How does a protein hold on to a surface where oily side chains sit among polar and charged ones? Covering the former releases water, but burying the latter is costly unless they find new partners. That is the problem posed by this site, mostly helices beside a short strand, on the bacterial endoribonuclease YoeB. The binder is a nanobody, numbered sequentially along its chain. All structures here are computed, and whether a substitution strengthens, weakens or preserves binding is likewise calculated, not measured.

Target sequence: MPKVLLSARAFNDFMYWAHNDRKILDKINALLNDIERNGVMNGIGKPERLKHEEGYSRRINDEHRMIYKMKGDVIAVKSCKGHYEDK

Starting nanobody: QVQLQESGGGLVQAGGSLRLSCAASGRTSGLYPMGWFRQAPGKEREFVAAVWLSDGITYYADSVKGRFTISRDNAKNTVFLQMNSLKPEDTAVYYCAGLEFRGRGGGGKINSYWGKGTQVTVSS

This is the structural model for those sequences.
Amino acid sequence: MPKVLLSARAFNDFMYWAHNDRKILDKINALLNDIERNGVMNGIGKPERLKHEEGYSRRINDEHRMIYKMKGDVIAVKSCKGHYEDK
Amino acid sequence: QVQLQESGGGLVQAGGSLRLSCAASGRTSGLYPMGWFRQAPGKEREFVAAVWLSDGITYYADSVKGRFTISRDNAKNTVFLQMNSLKPEDTAVYYCAGLEFRGRGGGGKINSYWGKGTQVTVSS
Repeated sequence: MPKVLLSARAFNDFMYWAHNDRKILDKINALLNDIERNGVMNGIGKPERLKHEEGYSRRINDEHRMIYKMKGDVIAVKSCKGHYEDK
Repeated sequence: QVQLQESGGGLVQAGGSLRLSCAASGRTSGLYPMGWFRQAPGKEREFVAAVWLSDGITYYADSVKGRFTISRDNAKNTVFLQMNSLKPEDTAVYYCAGLEFRGRGGGGKINSYWGKGTQVTVSS
């Protein structure tokens, strides 16, 4: 299991998914493991670099993205609910 | 399986203080962030504070920063929320929450836990 740090928004999103749709939480877990194994730009979930801030995105499904950055070997999750577009 | 039990809620006058406790019992190894959320009548549940259990890093919602302090008793798997300078808008049911990151061989699981809630009422 990779080292993970959650923002306040990310903690809230994780608890939302845990309560409302465990399959989404399972997908998020798979993305976290994939980032640890394959890095930020390779693997599942259509890896992308954010346009206007430091960080990356992975697709959870058509509606939701996981937004994160790396702090050394720690995955710092910013959010994981909603169709986020960093302007 | 983890159970979270809140205590310490009650009625207090504005400007007063309360200390909430959340005891975690059961299999608590890997219980990762623990924290507090609150829900006022007719509003969505909102984040209040969290502590990162391994490093003790803390986070606060802007609305409580400077007034609330989250702390942890490492020996007892208990998290505290010291609430000072309470305001009527702090009135809510306060819920303890936790996430557990468990895994082996690249197939970890994330488990979540909520307490049943404790009422905090701040009178003007």

At the outset, the binder's framework and CDR loops surround target Phe11 and Met15, while CDR3 also reaches target Phe14, Leu25 and Asn29. Each mutant is compared with the parent sequence, meaning the best design up to that point.

Is the G107R mutant predicted to be a weaker or stronger partner for the target?

Result: Much stronger, it appears, and it becomes the parent sequence. Gly107 in CDR3 has no steady contact, and arginine only grazes target Asn33. Nearby, however, the binder's backbone gains hydrogen bonds, from Gly106 to target Glu36 and Arg37 and from Gly108 to target Asn33, although binder Trp52 leaves target Leu5. Replacing a glycine may steady this flexible loop in a useful shape.

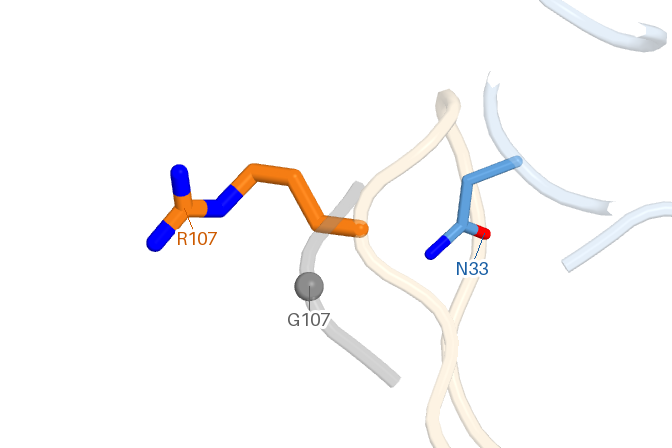
G107R beside target Asn33, with the old side chain in gray, the new one in orange and target residues in blue. Only one of the repeated predictions is pictured each time, with dashes for its possible hydrogen bonds; the discussion ignores those that don't recur across predictions.

Is the interaction with the target likely to be reinforced by G105A?

Result: No, it is likely left as is, and the parent sequence stays. Gly105 in CDR3 brushes target Met1 and Glu36, and alanine brushes only Glu36. A methyl group so marginal to the interface seems to have little to offer.

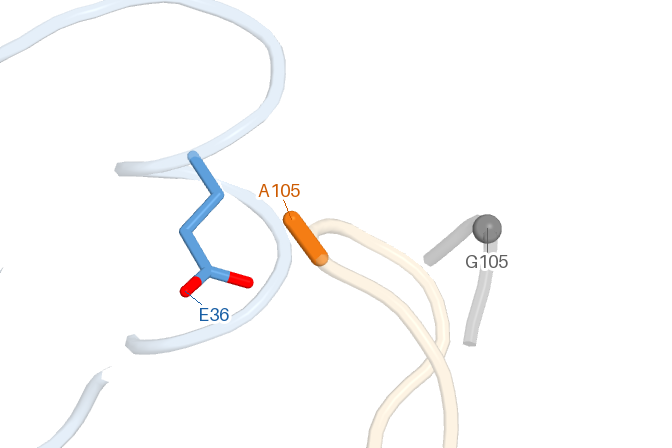
G105A near target Glu36, with the old binder laid onto the new pose.

How does the I110S mutant fare against the target compared with the parent sequence?

Result: It is predicted to fare far worse and is dropped. Ile110 in CDR3 nestles against target Phe14, Leu25, Ile28, Asn29 and Leu32, and its backbone hydrogen-bonds to Asn29. With serine, the complex cannot be modelled reliably. A small polar side chain presumably cannot cover this largely hydrophobic patch.

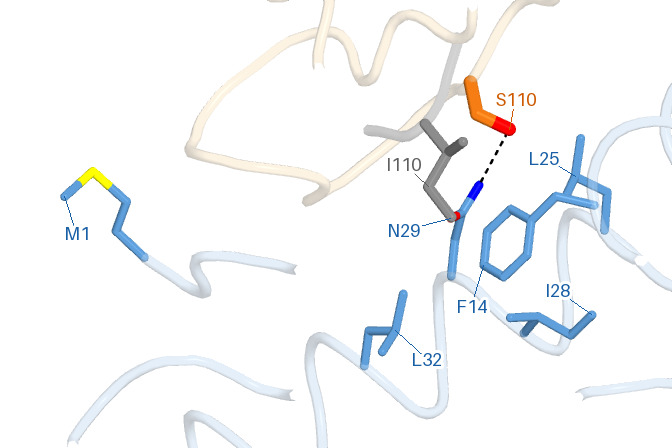
I110S among target Phe14, Leu25, Ile28, Asn29 and Leu32.

Is G108R expected to be affinity-enhancing or affinity-reducing?

Result: It is expected to be reducing, so it is not kept. Arginine retains the backbone hydrogen bonds of CDR3 Gly108 to target Asn29 and Asn33 and adds a salt bridge with target Glu36. Binder Arg107 gains a backbone bond to Asn33, but binder Ile110 loses its own to Asn29. The salt bridge may not repay the cost of stripping water from the charges and disturbing the loop.

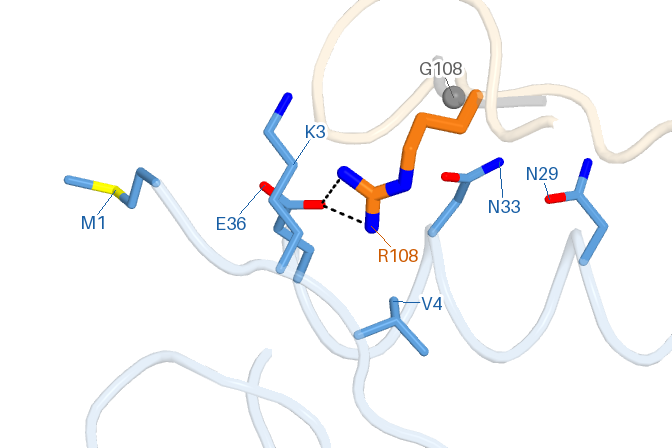
G108R with target Asn29, Asn33 and Glu36.

Does G35S affect how the binder is predicted to bind the target?

Result: It seems to: predicted binding weakens greatly, and the substitution is discarded. Gly35, at the end of CDR1, lightly touches target Phe11. Serine makes no lasting contact, and the binder adopts a different pose. There may be no room for a side chain here, though the contacts alone do not establish that.

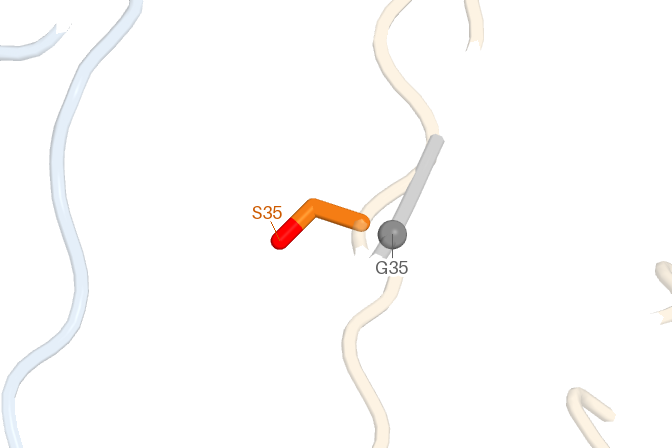
G35S, with the old binder laid onto the new pose and no target residue close enough to be drawn.

Statement: P33L together with G108L would impair recognition of the target. True?

Result: Not true; recognition is predicted to improve, and this mutant becomes the parent sequence. In CDR1, Pro33 rests on target Phe11, whereas leucine also reaches target Leu6. In CDR3, Leu108 keeps glycine's backbone bonds and adds packing against target Met1, Pro2 and Leu32.

Binder Tyr32 now lies against target Leu6 and hydrogen-bonds to its backbone, while binder Trp52 trades packing on Leu6 for target Ala8. Binder Phe101 leaves target Phe14, and binder Gly106 loses its bond to target Glu36. Wider hydrophobic coverage is a plausible cause, but this mutant cannot divide the credit between its substitutions.

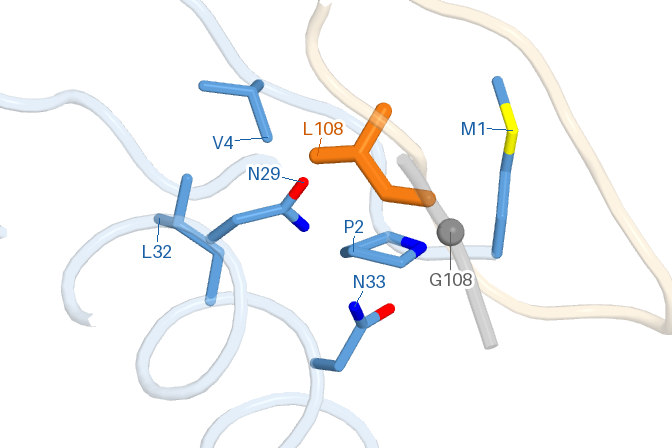
G108L with target Met1, Pro2, Asn29, Leu32 and Asn33.

Is the R107Q mutant predicted to be a weaker or stronger partner for the target?

Result: Apparently neither, so Arg107 remains. Both side chains lean on target Asn33, and binder Trp52 regains packing on target Leu6. Since neutral glutamine serves as well, the earlier gain at this position probably owes more to replacing glycine than to positive charge.

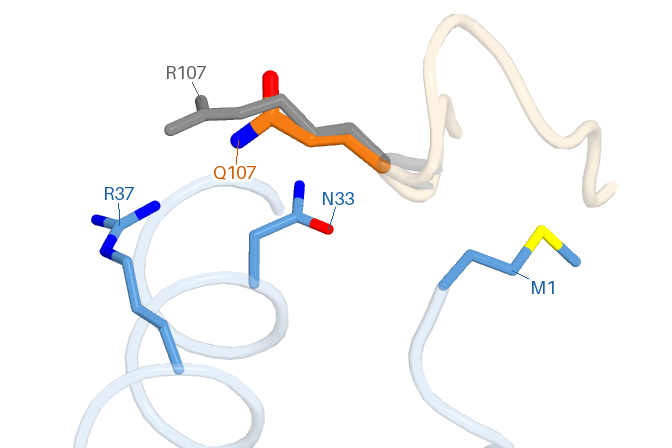
R107Q with target Met1, Asn33 and Arg37.

Is the interaction with the target likely to be reinforced by K109P?

Result: No, it is likely undermined badly, and Lys109 stays. This CDR3 lysine only skims target Asp26 and Asn29. Proline presses on target Phe14, but the pose shifts, and binder Tyr32 and Trp52 lose their hydrogen bonds to the target Leu6 backbone. Tyr32 also loses its packing there. Proline's rigid ring may force a loop shape that misaligns the rest of the binder.

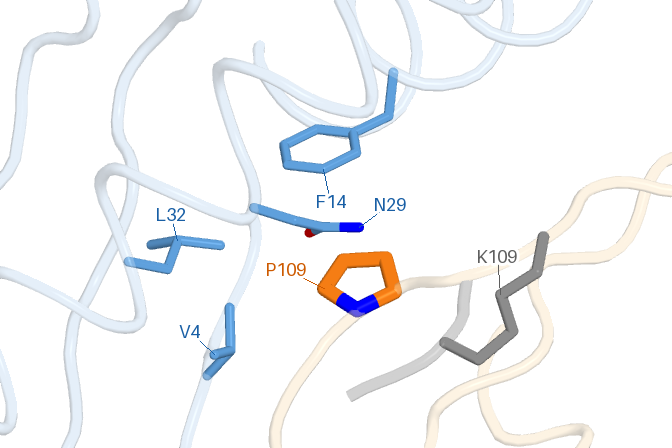
K109P with target Val4, Phe14, Asn29 and Leu32, the old binder laid onto the new pose.

How does the L108I mutant compare with the parent sequence?

Result: It fares worse in the prediction and is set aside. Isoleucine preserves the backbone bonds and the contact with target Leu32, but exchanges target Met1 and Pro2 for Val4 and Glu36. Binder Phe101 regains target Phe14, while binder Gly106 loses a backbone bond with Met1 and binder Arg107 leaves target Asn33. The isomers are similarly hydrophobic, so branching next to the backbone is the likely difficulty.

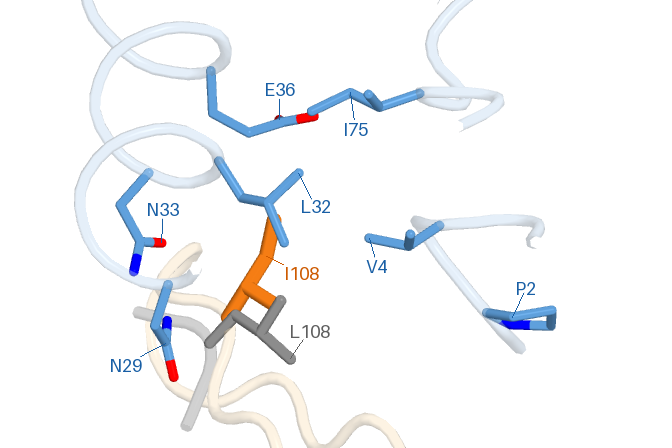
L108I with target Pro2, Val4, Leu32 and Glu36.

Is W52F expected to be affinity-enhancing or affinity-reducing?

Result: It is expected to be neither, and the parent sequence is unchanged. Trp52 in CDR2 hydrogen-bonds to the target Leu6 backbone and covers target Ser7 and Ala8. Phenylalanine lacks the donor and merely grazes Leu6. Binder Tyr32 also loses its bond to Leu6, while binder Tyr59 picks up Ser7. These hydrogen bonds seem dispensable here, perhaps because water can replace them.

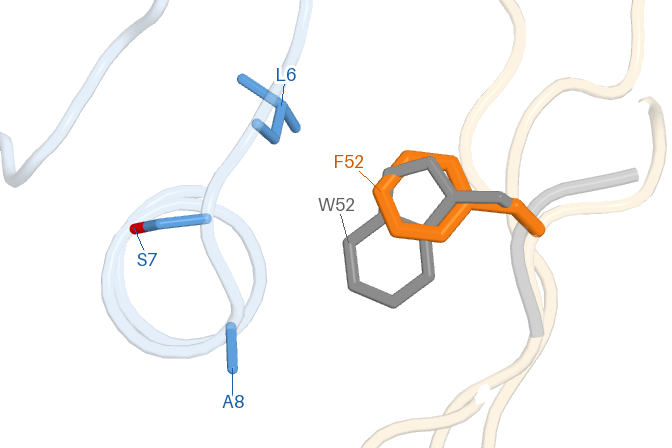
W52F beside target Leu6, Ser7 and Ala8.

Does F101Y affect how the binder is predicted to bind the target?

Result: It seems to: predicted binding weakens sharply, so Phe101 is retained. This CDR3 ring sits on target Val4 and Leu6, whereas tyrosine moves to target Pro2 and Lys3. Binder Tyr32 and Leu33 lose Leu6, and fresh contacts from binder Trp52 and Leu108 do not compensate. The added hydroxyl probably suits the apolar spot poorly, displacing the ring and unsettling its neighbours.

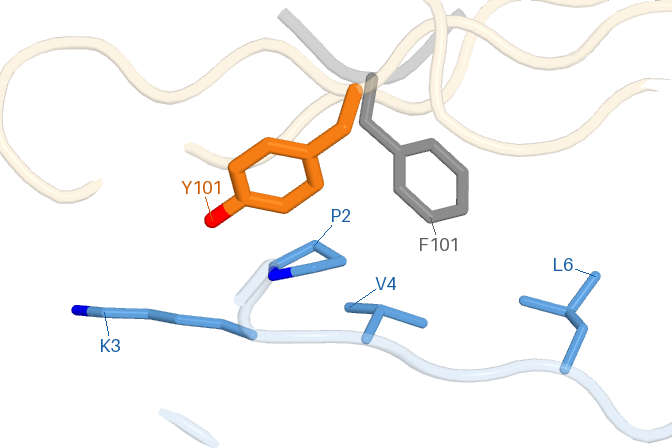
F101Y with target Pro2, Lys3, Val4 and Leu6.

Statement: L108V would impair recognition of the target. True?

Result: True, recognition is predicted to be severely impaired, and the mutant is dropped. Valine keeps the backbone bonds to target Asn29 and Asn33 and still meets target Pro2, but no longer reaches Met1 or Leu32. It branches like isoleucine and is shorter, which may explain the greater loss.

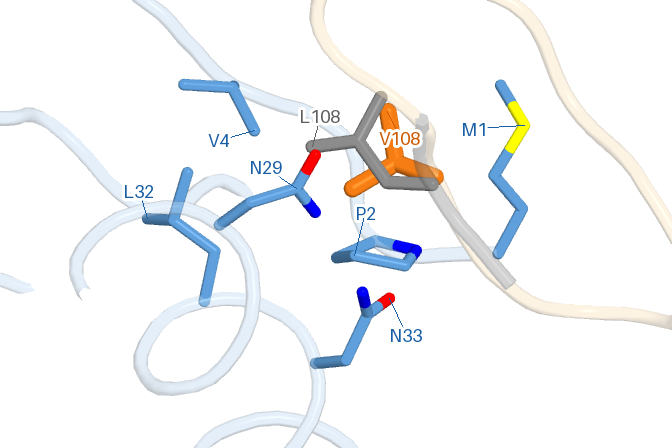
L108V with target Met1, Pro2, Asn29, Leu32 and Asn33.

Is the L108G mutant predicted to be a weaker or stronger partner for the target?

Result: Much weaker, it appears, so Leu108 stays. Glycine holds the same backbone bonds but gives up all the side-chain packing. Binder Phe101 picks up target Met1 and Phe14, while binder Tyr32 and Trp52 lose their bonds to target Leu6. Because Leu33 is still present, this reversion shows that Leu108 matters to the earlier double substitution. Whether Leu33 helps remains open.

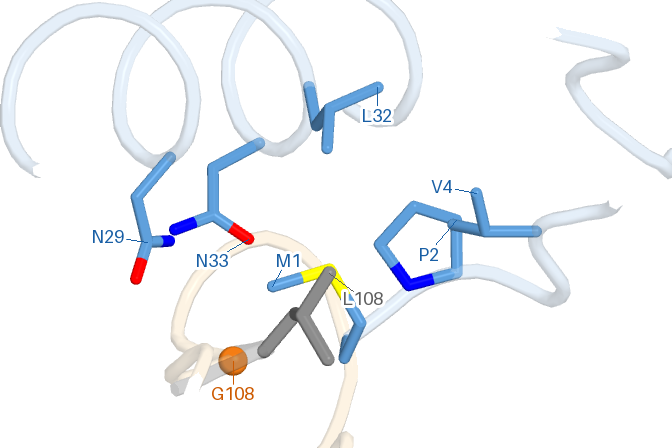
L108G with target Met1, Pro2, Val4 and Leu32.

Is the interaction with the target likely to be reinforced by G98N?

Result: No, it is likely undermined, and the parent sequence stands. At the base of CDR3, glycine and asparagine alike make only glancing contact with target Met15. Further away, binder Tyr32 and Trp52 lose their bonds to the target Leu6 backbone, and binder Tyr59 forms one instead. The local contacts do not explain the decline, though added bulk might nudge the loops.

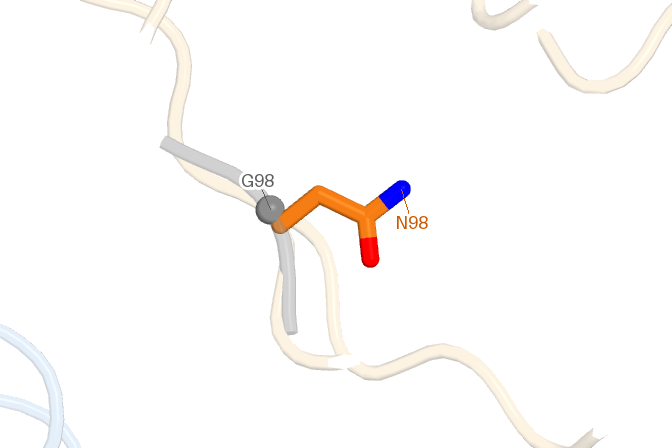
G98N, with no target residue close enough to be drawn.

How does the mutant combining Y59L and F101D compare with the parent sequence?

Result: It is predicted to fare far worse, and neither substitution is kept. In CDR2, Tyr59 touches target Ala8, and leucine adds Ser7. In CDR3, Asp101 makes no stable contact where phenylalanine covers target Val4 and Leu6. Binder Tyr32 also leaves Leu6, and binder Phe47 swaps target Asn12 for Ala8. Putting a charge in place of the ring is the likelier cause, given F101Y, but neither substitution is tested alone.

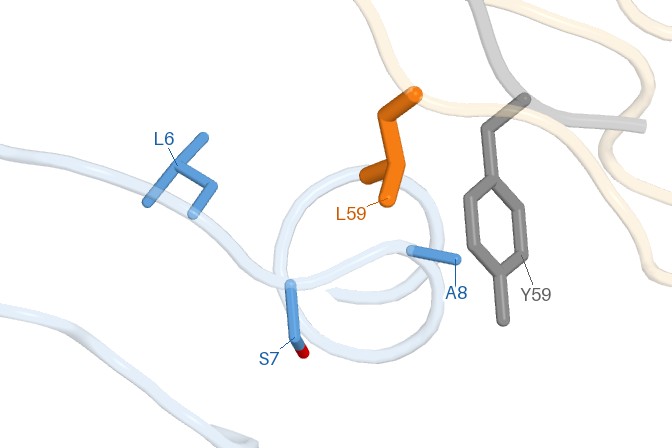
Y59L beside target Leu6, Ser7 and Ala8.

Is I110E expected to be affinity-enhancing or affinity-reducing?

Result: It is expected to be strongly reducing, and Ile110 remains. In the parent sequence, isoleucine contacts target Phe14 and Asn29. Glutamate lies against target Phe14 and Leu25, forms a salt bridge with target Arg22 and hydrogen-bonds to Asn29. Despite those partners, a carboxylate is probably costly to bury here. As with serine, a polar group seems a poor replacement for hydrocarbon.

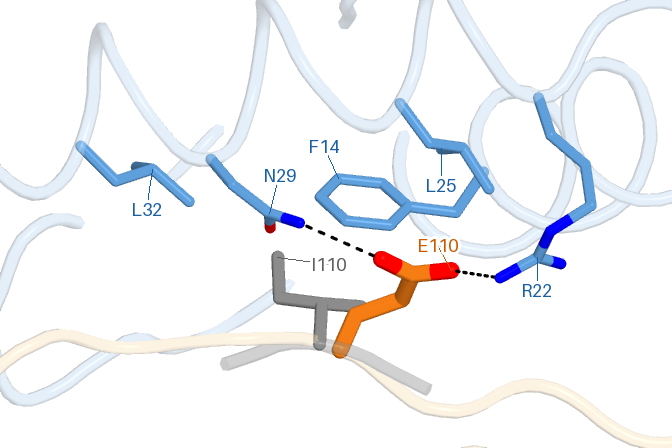
I110E with target Phe14, Arg22, Leu25 and Asn29.

Does S112Y affect how the binder is predicted to bind the target?

Result: It seems to: predicted binding improves, and the substitution is carried forward. Ser112 in CDR3 touches only target Met15, whereas tyrosine spans Met15, Ala18, Arg22 and Leu25. Binder Tyr32 gains target Leu5, and binder Phe101 regains target Phe14. Binder Leu108 trades target Met1 and Leu32 for Val4, and binder Ala97 leaves Met15. The broad ring probably covers helical surface that serine leaves exposed.

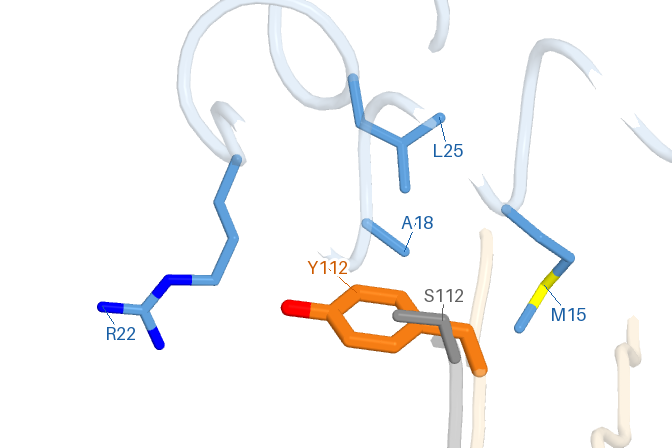
S112Y with target Met15, Ala18, Arg22 and Leu25.

Which design is best overall?

The S112Y mutant, which also carries P33L, G107R and G108L. It is predicted to bind far better than the starting nanobody, and its interface is modelled with confidence.

Final sequence: QVQLQESGGGLVQAGGSLRLSCAASGRTSGLYLMGWFRQAPGKEREFVAAVWLSDGITYYADSVKGRFTISRDNAKNTVFLQMNSLKPEDTAVYYCAGLEFRGRGGRLKINYYWGKGTQVTVSS

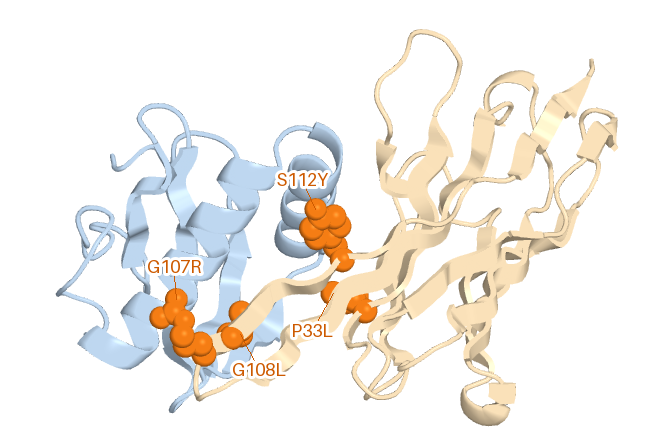
The whole final complex, with the target in pale blue, the binder in pale orange and side chains that differ from the start as orange spheres.

What does this target want from a binder?

The predictions favor well-fitted hydrophobic coverage, supported by backbone hydrogen bonds. Binder Leu33, Phe37, Phe47, Ala50 and Leu99 surround target Phe11, and binder Phe37 and Trp114 cover target Met15, although most of these positions go untested. In CDR3, the preferred side chains are phenylalanine at 101 for target Val4 and Leu6, leucine at 108 for the target's N-terminus, isoleucine at 110 for target Phe14 and Leu25, and tyrosine at 112 for the surface from target Met15 to Leu25. The backbone at 108 and 110 bonds to target Asn29, and at 108 also to Asn33. Position 107 does well with arginine or glutamine, 105 tolerates alanine, and 52 accepts tryptophan or phenylalanine.

The predictions disfavor polar replacements at binder positions 101 and 110, shorter or beta-branched residues at 108, proline at 109, and the larger residues tried in place of Gly35 and Gly98. They also caution against judging by salt bridges alone: those made from binder positions 108 and 110 both accompany weaker predicted binding.